Side-chain swaps in a nanobody against an Aha1-like protein

The target was an Activator of Hsp90 ATPase homologue 1/2-like C-terminal domain-containing protein: MNAPAVIHLEHRYSAPPSAVWRALTDPELHARWWAPGDVRAVVGHRFELDMGPWGKQACEVLAVEAERLLSYRFAIGKLDTIITWRLTPEGAGTLLTLTHEGFNLDSASGKSAFEGMKPGWPKVLERLGTTL

The starting binder was a 122-residue nanobody, numbered sequentially rather than by an antibody scheme: EVQLVESGGGLVQPGGSLTLSCAASGFTSSIIAMAWYRQAPGKKRELVAGIILYDMGMYADSVKGRFTISRDNAKNSVYLQMNSLRAEDTAVYYCAAYAPNPRPPYTSVPYWGQGTLVTVSS

Predicted starting complex, target first:
């Protein structure tokens, strides 16, 4: 039985959705918790995330709902996955849902990326919290 | 001044193990990734393993299952555990640290250590 080719995580922050949204969409804040890049909350915006030794990974914003949803293609032409961030208010705080999907587990590069990113995303989300 | 100091290289028999260490100092901005590269005689330098932040580790196919990269955030250090070593792993191993360029487009640039020799021979 194969595991699904999707990474799905939830994380709770005491900060309001507006603050979490800024961490997702302000390039200077974004670079403090994950890969540097010119992330913007504009559908169709193309940008690159700097993944260090694996170079720049091309991305394209697919969907934006201010302070609620940001989705973009990740590693276009290499991994061809989709990252989706959802923010739900919880009292004064935020429930963040991360979905990273579309990994091709039949390819060595897709499987390797899935195996590296699945255990890595929880630590990235903890680091996101330190920026709030 | 930025400095990367490798250690742990040496002579080892096939099937043996070594741990390489690299300590980074002098960086004024966050190191976004650390990596190990190697260069065998007559070959181009190649990526062996990289780690983005602390837990997103990825490997070259030739070392997967045998090598493990890890990073100690408190020490700005990266380690490479090398198991089941083979003659073809003989190379100079270089530590690299990637830190943001302060100028647009802000793409990170690698900073290199001096290298440490690993020889796998009977």
């Amino acid at each position: 039985m194969n595991a699904p080719a999707v990474i799905h995580l939830e994380h709770r922050y005491s900060a309001p959705p507006s603050a979490v949204w800024r961490a997702l969409t302000d390039p200077e804040l974004h670079a403090r918790w994950w890969a540097p890049g010119d992330v913007r909350a504009v559908v169709g915006h193309r940008f690159e995330l700097d993944m260090g030794p694996w170079g720049k990974q091309a991305c394209e914003v697919l969907a934006v709902e201010a302070e609620r949803l940001l989705s973009y293609r990740f590693a276009i032409g290499k991994l061809d996955t989709i990252i989706t961030w959802r923010l739900t208010p919880e009292g004064a705080g935020t429930l963040l849902t991360l979905t990273h999907e579309g990994f091709n587990l039949d390819s060595a590069s897709g499987k390797s990326a899935f195996e590296g990113m699945k255990p890595g995303w929880p630590k990235v989300l903890e680091r996101l919290g330190t920026t709030l | 001044e930025v400095q990367l100091v490798e250690s742990g290289g040496g002579l080892v028999q096939p099937g043996g193990s070594l741990t390489l260490s690299c300590a980074a100092s002098g960086f004024t901005s966050s190191i976004i990734a650390m990596a190990w590269y190697r260069q065998a005689p007559g070959k181009k330098r190649e990526l062996v393993a990289g780690i983005i932040l602390y837990d997103m580790g990825m490997y070259a196919d030739s070392v997967k299952g045998r090598f493990t990269i890890s990073r100690d955030n408190a020490k700005n250090s990266v380690y490479l555990q090398m198991n089941s070593l083979r003659a073809e792993d003989t190379a100079v191993y270089y530590c690299a640290a990637y830190a943001p360029n302060p100028r647009p487009p802000y793409t990170s640039v690698p900073y290199w250590g001096q290298g440490t020799l690993v020889t796998v021979s009977s």

The site comprised a target loop from Trp34 to Asp38, the strands around Pro53, and helical residues including Ala31, Lys123 and Arg127. The nanobody met it with all three complementarity-determining regions (CDRs) and some framework. All structures and binding effects described here came from computation, not experiment. Each mutant was made from, and compared with, the best design so far.

1. I52V, in CDR2, was expected to hurt binding. Binder Ile52 had rested against target Met51 and Trp54, and the valine mutant could not be placed reliably. Losing a carbon probably left this hydrophobic patch underfilled.

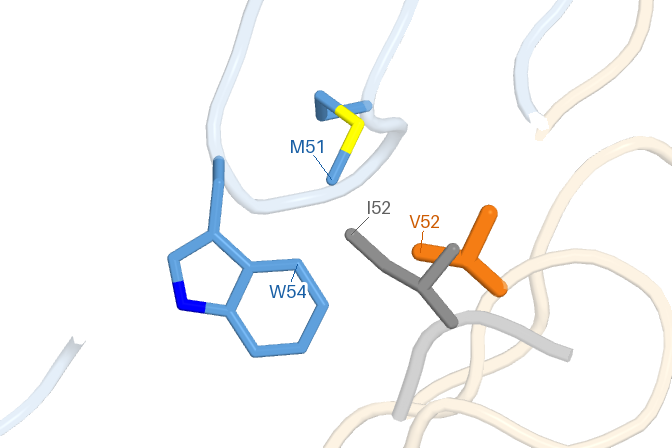
I52V, with the old side chain in gray, the new one in orange, and target Met51 and Trp54 in blue. Only one of the repeated predictions is pictured each time, with dashes for its possible hydrogen bonds; some don't hold up in repeat predictions, and the text doesn't count them.

2. M58I/P100V/Y106T was a far better predicted binder and became the best design so far. In CDR3, where neither old residue had held a steady contact, Val100 reached target Ala31, while Thr106 lay against target Gly37 and Asp38 and formed a backbone-to-backbone hydrogen bond with the glycine. Binder position 58 moved from target Trp54 to Pro53. The compact threonine may have let the loops approach, but the pose also shifted, and no swap could be credited alone.

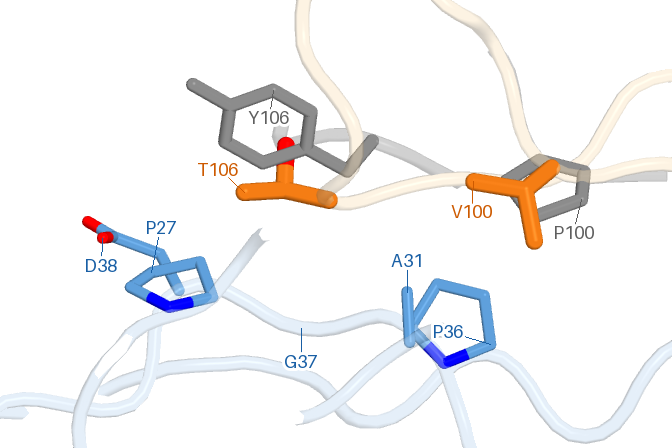
Y106T and P100V near target Ala31, Gly37 and Asp38, with the old binder laid onto the new pose.

3. A35V, in CDR1, was predicted to be helpful and was carried forward. The binder's alanine had only grazed target Pro53, whereas valine packed against the ring, plausibly filling a small gap. Binder Tyr54 also gained contacts with target Ala31 and Arg32, although a few others were lost, including a salt bridge from binder Asp55 to target Lys123.

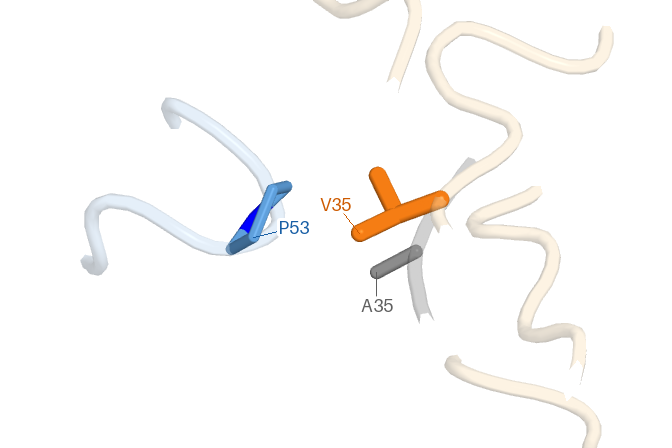
A35V beside target Pro53.

4. G57T, in CDR2, left predicted affinity about the same and was not kept. Glycine had made no lasting contact, and threonine merely brushed target Lys123, suggesting a position at the edge of the interface.

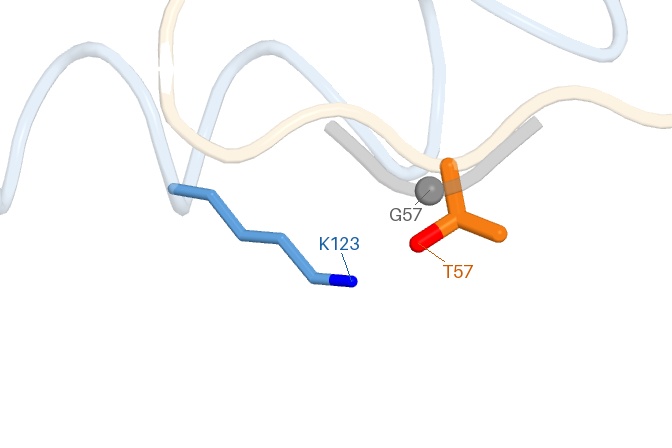
G57T beside target Lys123.

5. With L53R, in CDR2, predicted affinity was far lower. Binder Leu53 had nestled against target Trp34, Ala35 and Met51. Arginine instead hydrogen-bonded to the backbone of target Ala31 and Trp34, while binder Tyr54 lost its hold on target Ala31 and Arg32. The new polar bonds apparently could not repay the lost packing and the disturbed neighbour.

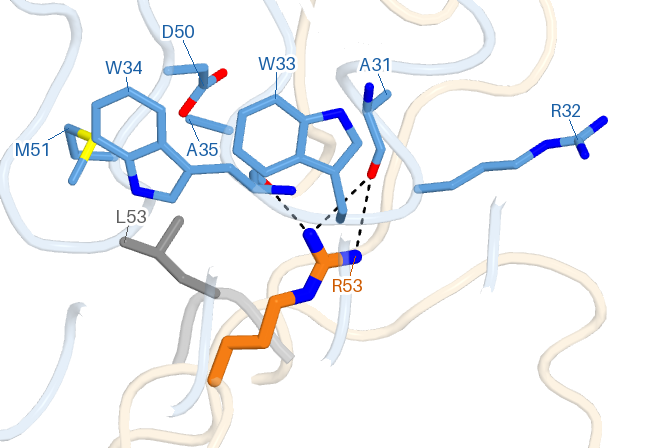
L53R among target Ala31, Trp34, Ala35 and Met51.

6. Y98S, in CDR3, made the nanobody much less likely to bind, by the model. Binder Tyr98 had covered target Gly52 and Pro53, and no dependable binding mode emerged with serine. Aromatic rings pack well on glycine and proline, and serine was presumably too small to substitute.

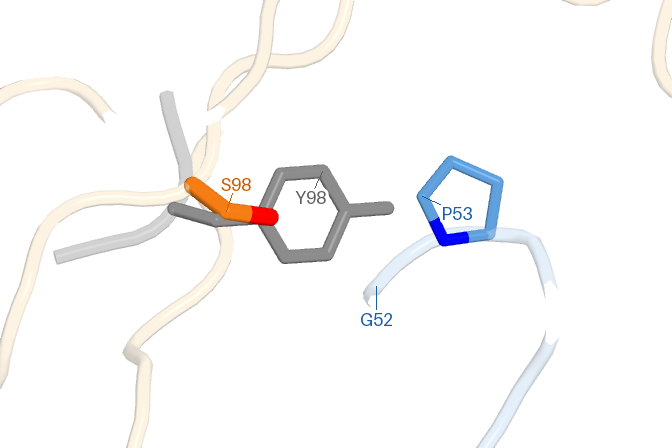
Y98S beside target Gly52 and Pro53.

7. Y54I/I58R/T107H was predicted to be very harmful. In CDR2, Tyr54 had hydrogen-bonded to the backbone of target Ala31 and touched target residues 31 to 34 and Arg127; isoleucine held none of these contacts. Binder Arg58 still met target Trp54, and His107 in CDR3 remained marginal. Losing the tyrosine was a likely cause, although the swaps were not separated.

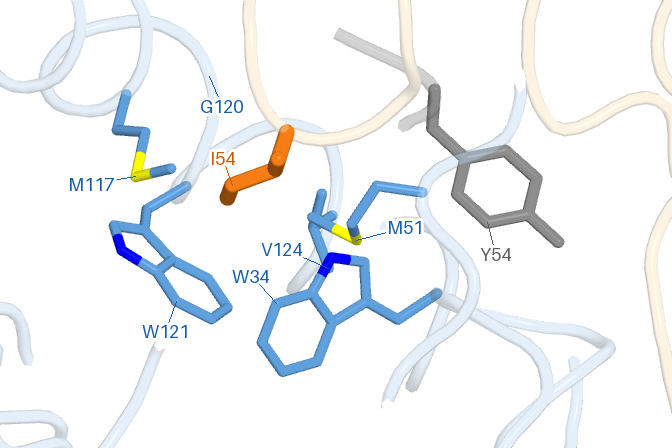
Y54I near target Trp34, Met117 and Val124, with the old binder laid onto the new pose.

8. I52L/Y54F/V100A was a much poorer predicted binder. Binder Leu52 retained target Pro53 and Trp54, and binder Ala100, like the valine, only skimmed target Ala31 and Pro36. The conspicuous change was at binder position 54, where phenylalanine gave up the tyrosine's whole network for target Val124, which may explain much of the decline.

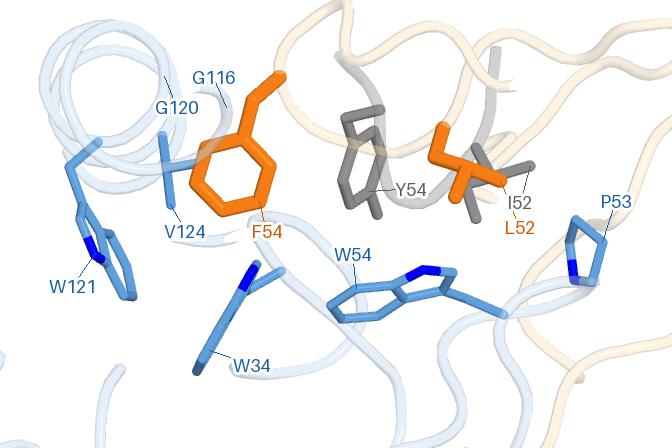
Y54F and I52L near target Pro53, Trp54 and Val124, with the old binder laid onto the new pose.

9. I52D was expected to hurt badly. Aspartate kept contact with target Trp54 but lost Pro53, and neighbouring binder Leu53 came away from target Trp34, Ala35 and Met51. Burying a charge against this nonpolar surface was probably costly and seemed to unsettle CDR2.

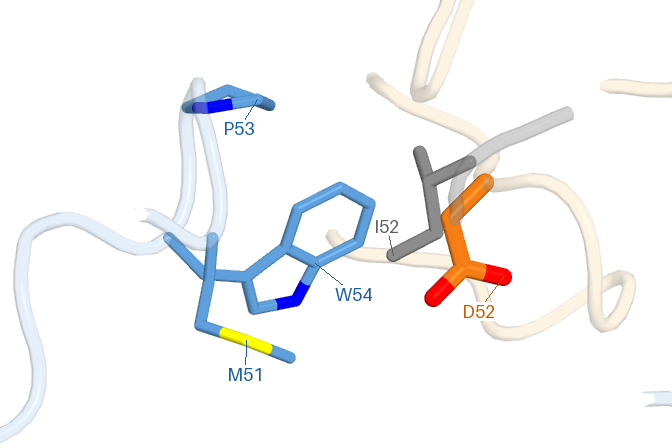
I52D beside target Met51, Pro53 and Trp54.

10. Predicted affinity was lower for L53I. Isoleucine touched target Trp34, Ala35 and Met51 just as leucine had, so its own contacts did not explain the result. Branching nearer the backbone may have nudged binder Tyr54, which lost its packing against target Ala31.

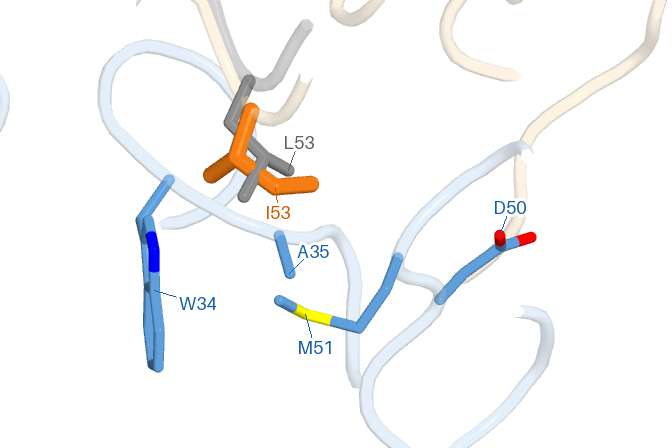
L53I among target Trp34, Ala35 and Met51.

11. Y54F alone was predicted to be very harmful. The ring still lay against target Trp33, Trp34 and Arg127, but the hydrogen bond to the target's Ala31 backbone vanished, along with packing on Ala31 and Arg32. Because only a hydroxyl was removed, this mutant pointed to that group as an anchor for the ring.

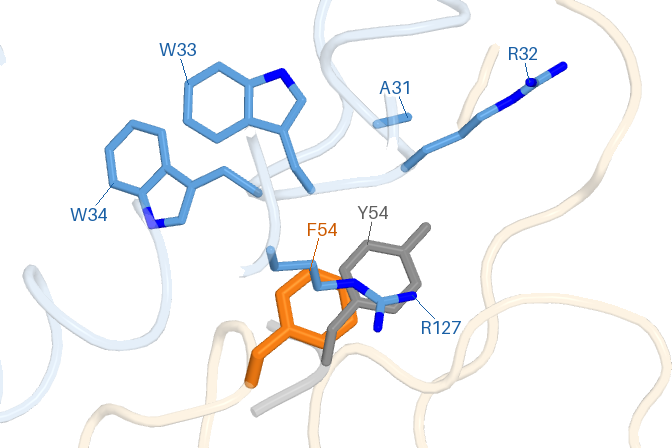
Y54F beside target Ala31 to Trp34 and Arg127.

12. Y54D was far less likely to bind, by the model, and yielded no trustworthy complex. Although target Arg127 offered an opposite charge nearby, the short aspartate could presumably reproduce neither the tyrosine's broad packing nor its reach to the target backbone.

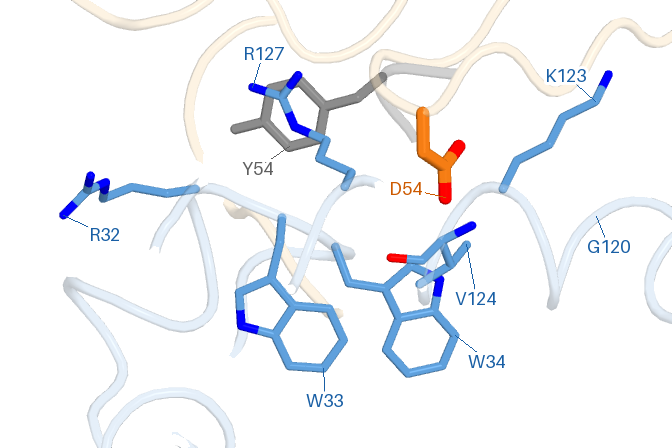
Y54D near target Trp33, Trp34 and Arg127, with the mutant laid onto the earlier design's pose.

13. T107P gave a much poorer predicted binder, whose placement was uncertain. Binder Thr107 had only light contact with target Pro36, Asp50 and Lys56, too little to explain the loss. Proline restricts the backbone and may have distorted CDR3 between Thr106 and Ser108, both of which engaged the target.

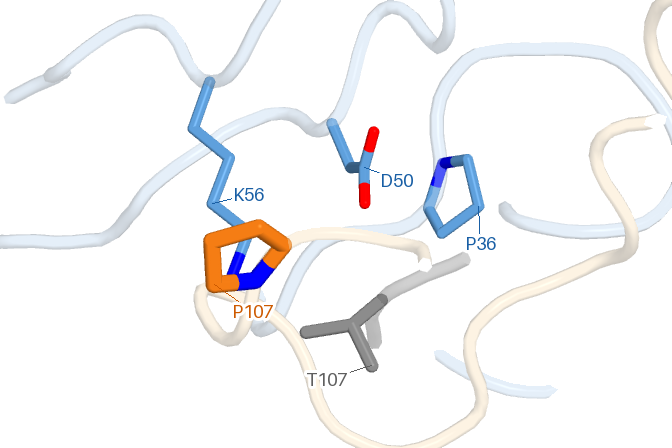
T107P near target Pro36, Asp50 and Lys56, with the mutant laid onto the earlier design's pose.

14. For I32T/P105V/T107V, predicted affinity was far lower. Position 32 in CDR1 lost target Pro36, and position 105 in CDR3 moved onto that proline from target Glu28. Binder Val107 gained packing and a backbone hydrogen bond to target Asp50, yet binder Thr106 left target Gly37 and Asp38, and binder Tyr98 left target Gly52. The new contacts seemed to displace more useful ones.

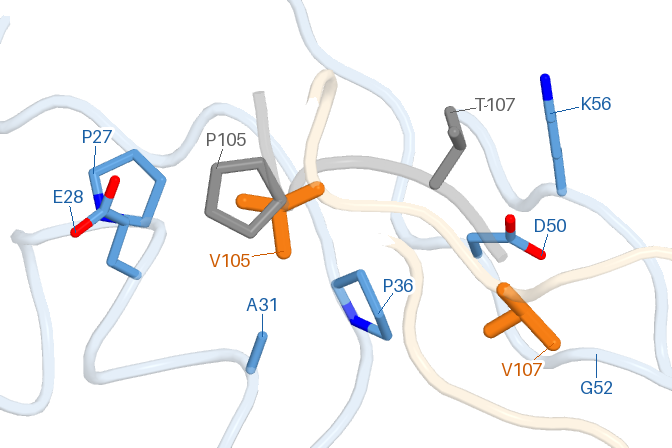
P105V and T107V near target Glu28, Pro36 and Asp50.

15. G57M was predicted to be harmless but no real help, and was not kept. Like glycine, methionine found no stable partner on the target, consistent with a tolerant, peripheral position.

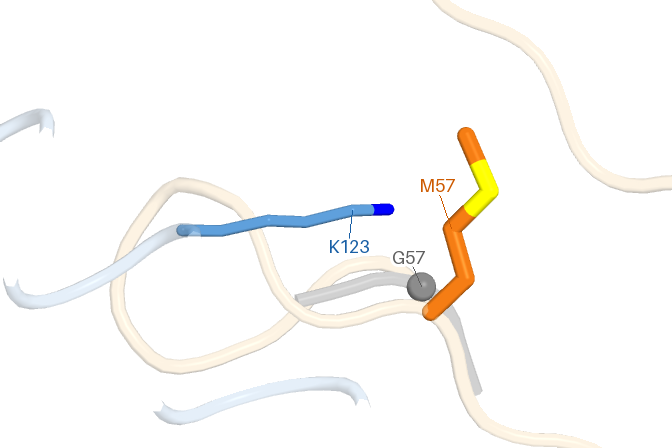
G57M near target Lys123.

16. D55G/Y98F/S108G was expected to hurt severely. Binder Ser108 had hydrogen-bonded to target Asp50 through both backbone and side chain, and glycine kept neither bond. Binder Phe98 held target Pro53 but not Gly52, binder Gly55 scarcely reached target Lys123, and binder Thr106 lost its packing on the target loop. A loosened CDR3 was a plausible cause, but the blame could not be apportioned.

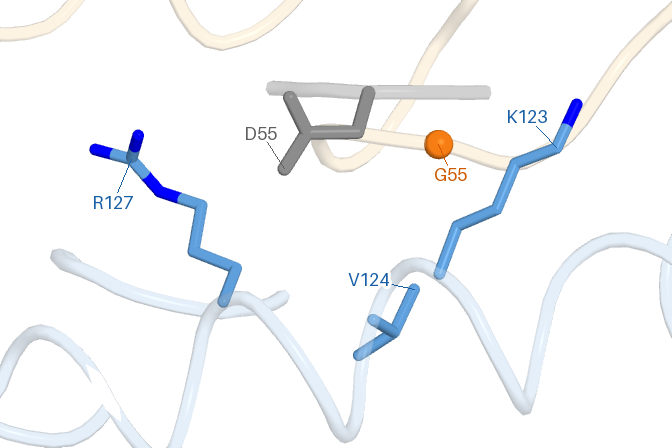
D55G near target Lys123, Val124 and Arg127.

17. I32L was a better predicted binder and became the best design so far. Leucine packed against target Pro36 as isoleucine had, while binder Asp55 gained a salt bridge to target Arg127. The different branching may have seated the nanobody more favourably, although the local contacts did not show how.

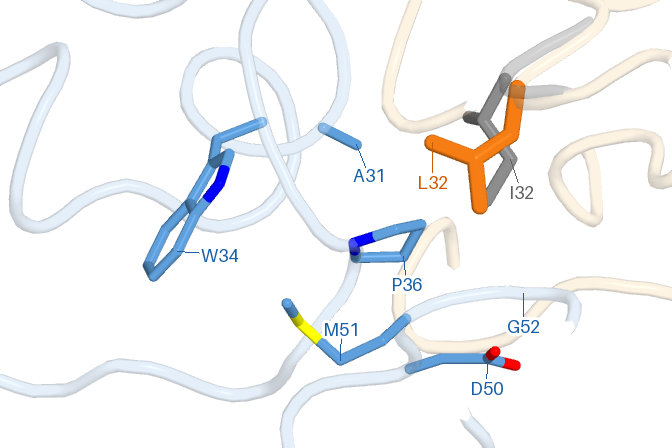
I32L near target Trp34, Pro36 and Asp50.

18. L53V/Y54E/D55Q was less likely to bind, by the model. Binder Val53 fell short of target Met51, and binder Glu54 exchanged the tyrosine's network for contact with target Lys123 and a salt bridge to Arg127. Binder Gln55 formed hydrogen bonds with target Trp34 and Met117, which perhaps made this setback milder than those of other mutants lacking the tyrosine.

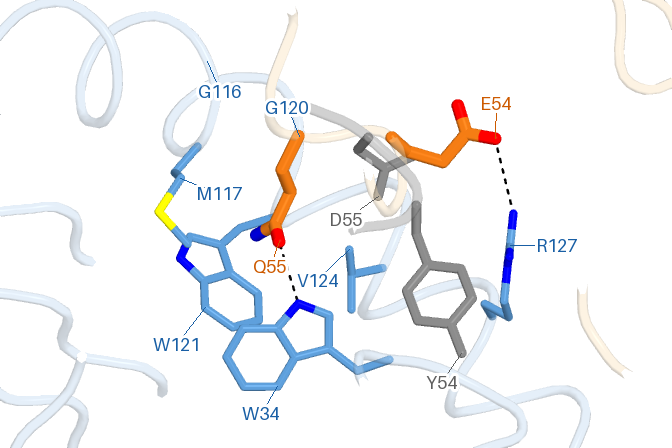
Y54E and D55Q near target Trp34, Met117 and Arg127, with the old binder laid onto the new pose.

The best design overall carried I32L/A35V/M58I/P100V/Y106T and was a far better predicted binder than the start, with a confidently modelled interface: EVQLVESGGGLVQPGGSLTLSCAASGFTSSILAMVWYRQAPGKKRELVAGIILYDMGIYADSVKGRFTISRDNAKNSVYLQMNSLRAEDTAVYYCAAYAVNPRPPTTSVPYWGQGTLVTVSS

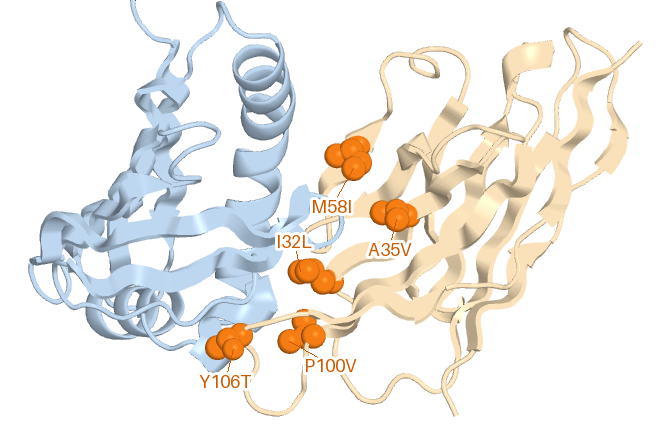
The final complex, with the target pale blue, the binder pale orange and the side chains that differ from the start as orange spheres.

The predictions favoured a closely fitted hydrophobic centre: binder Val35, Ile52 and Tyr98 around target Pro53, binder Leu53 against target Trp34 and Met51, and binder Leu32 on target Pro36. Shape appeared to matter as well as hydrophobicity, since leucine outperformed isoleucine at binder positions 32 and 53. At binder position 54, the preference was for tyrosine, with a ring for packing and a hydroxyl for the target backbone. Binder Thr106 on target Gly37, binder Ser108 on target Asp50, and nonpolar binder Ile58 and Val100 also belonged to the favoured arrangement, although each was tested only in combination.

Binder position 57 tolerated both swaps without benefit. The changes to avoid in the binder, by these predictions, were charged or smaller residues at 52 and 53, replacement of Tyr54, a small side chain at 98 and proline at 107.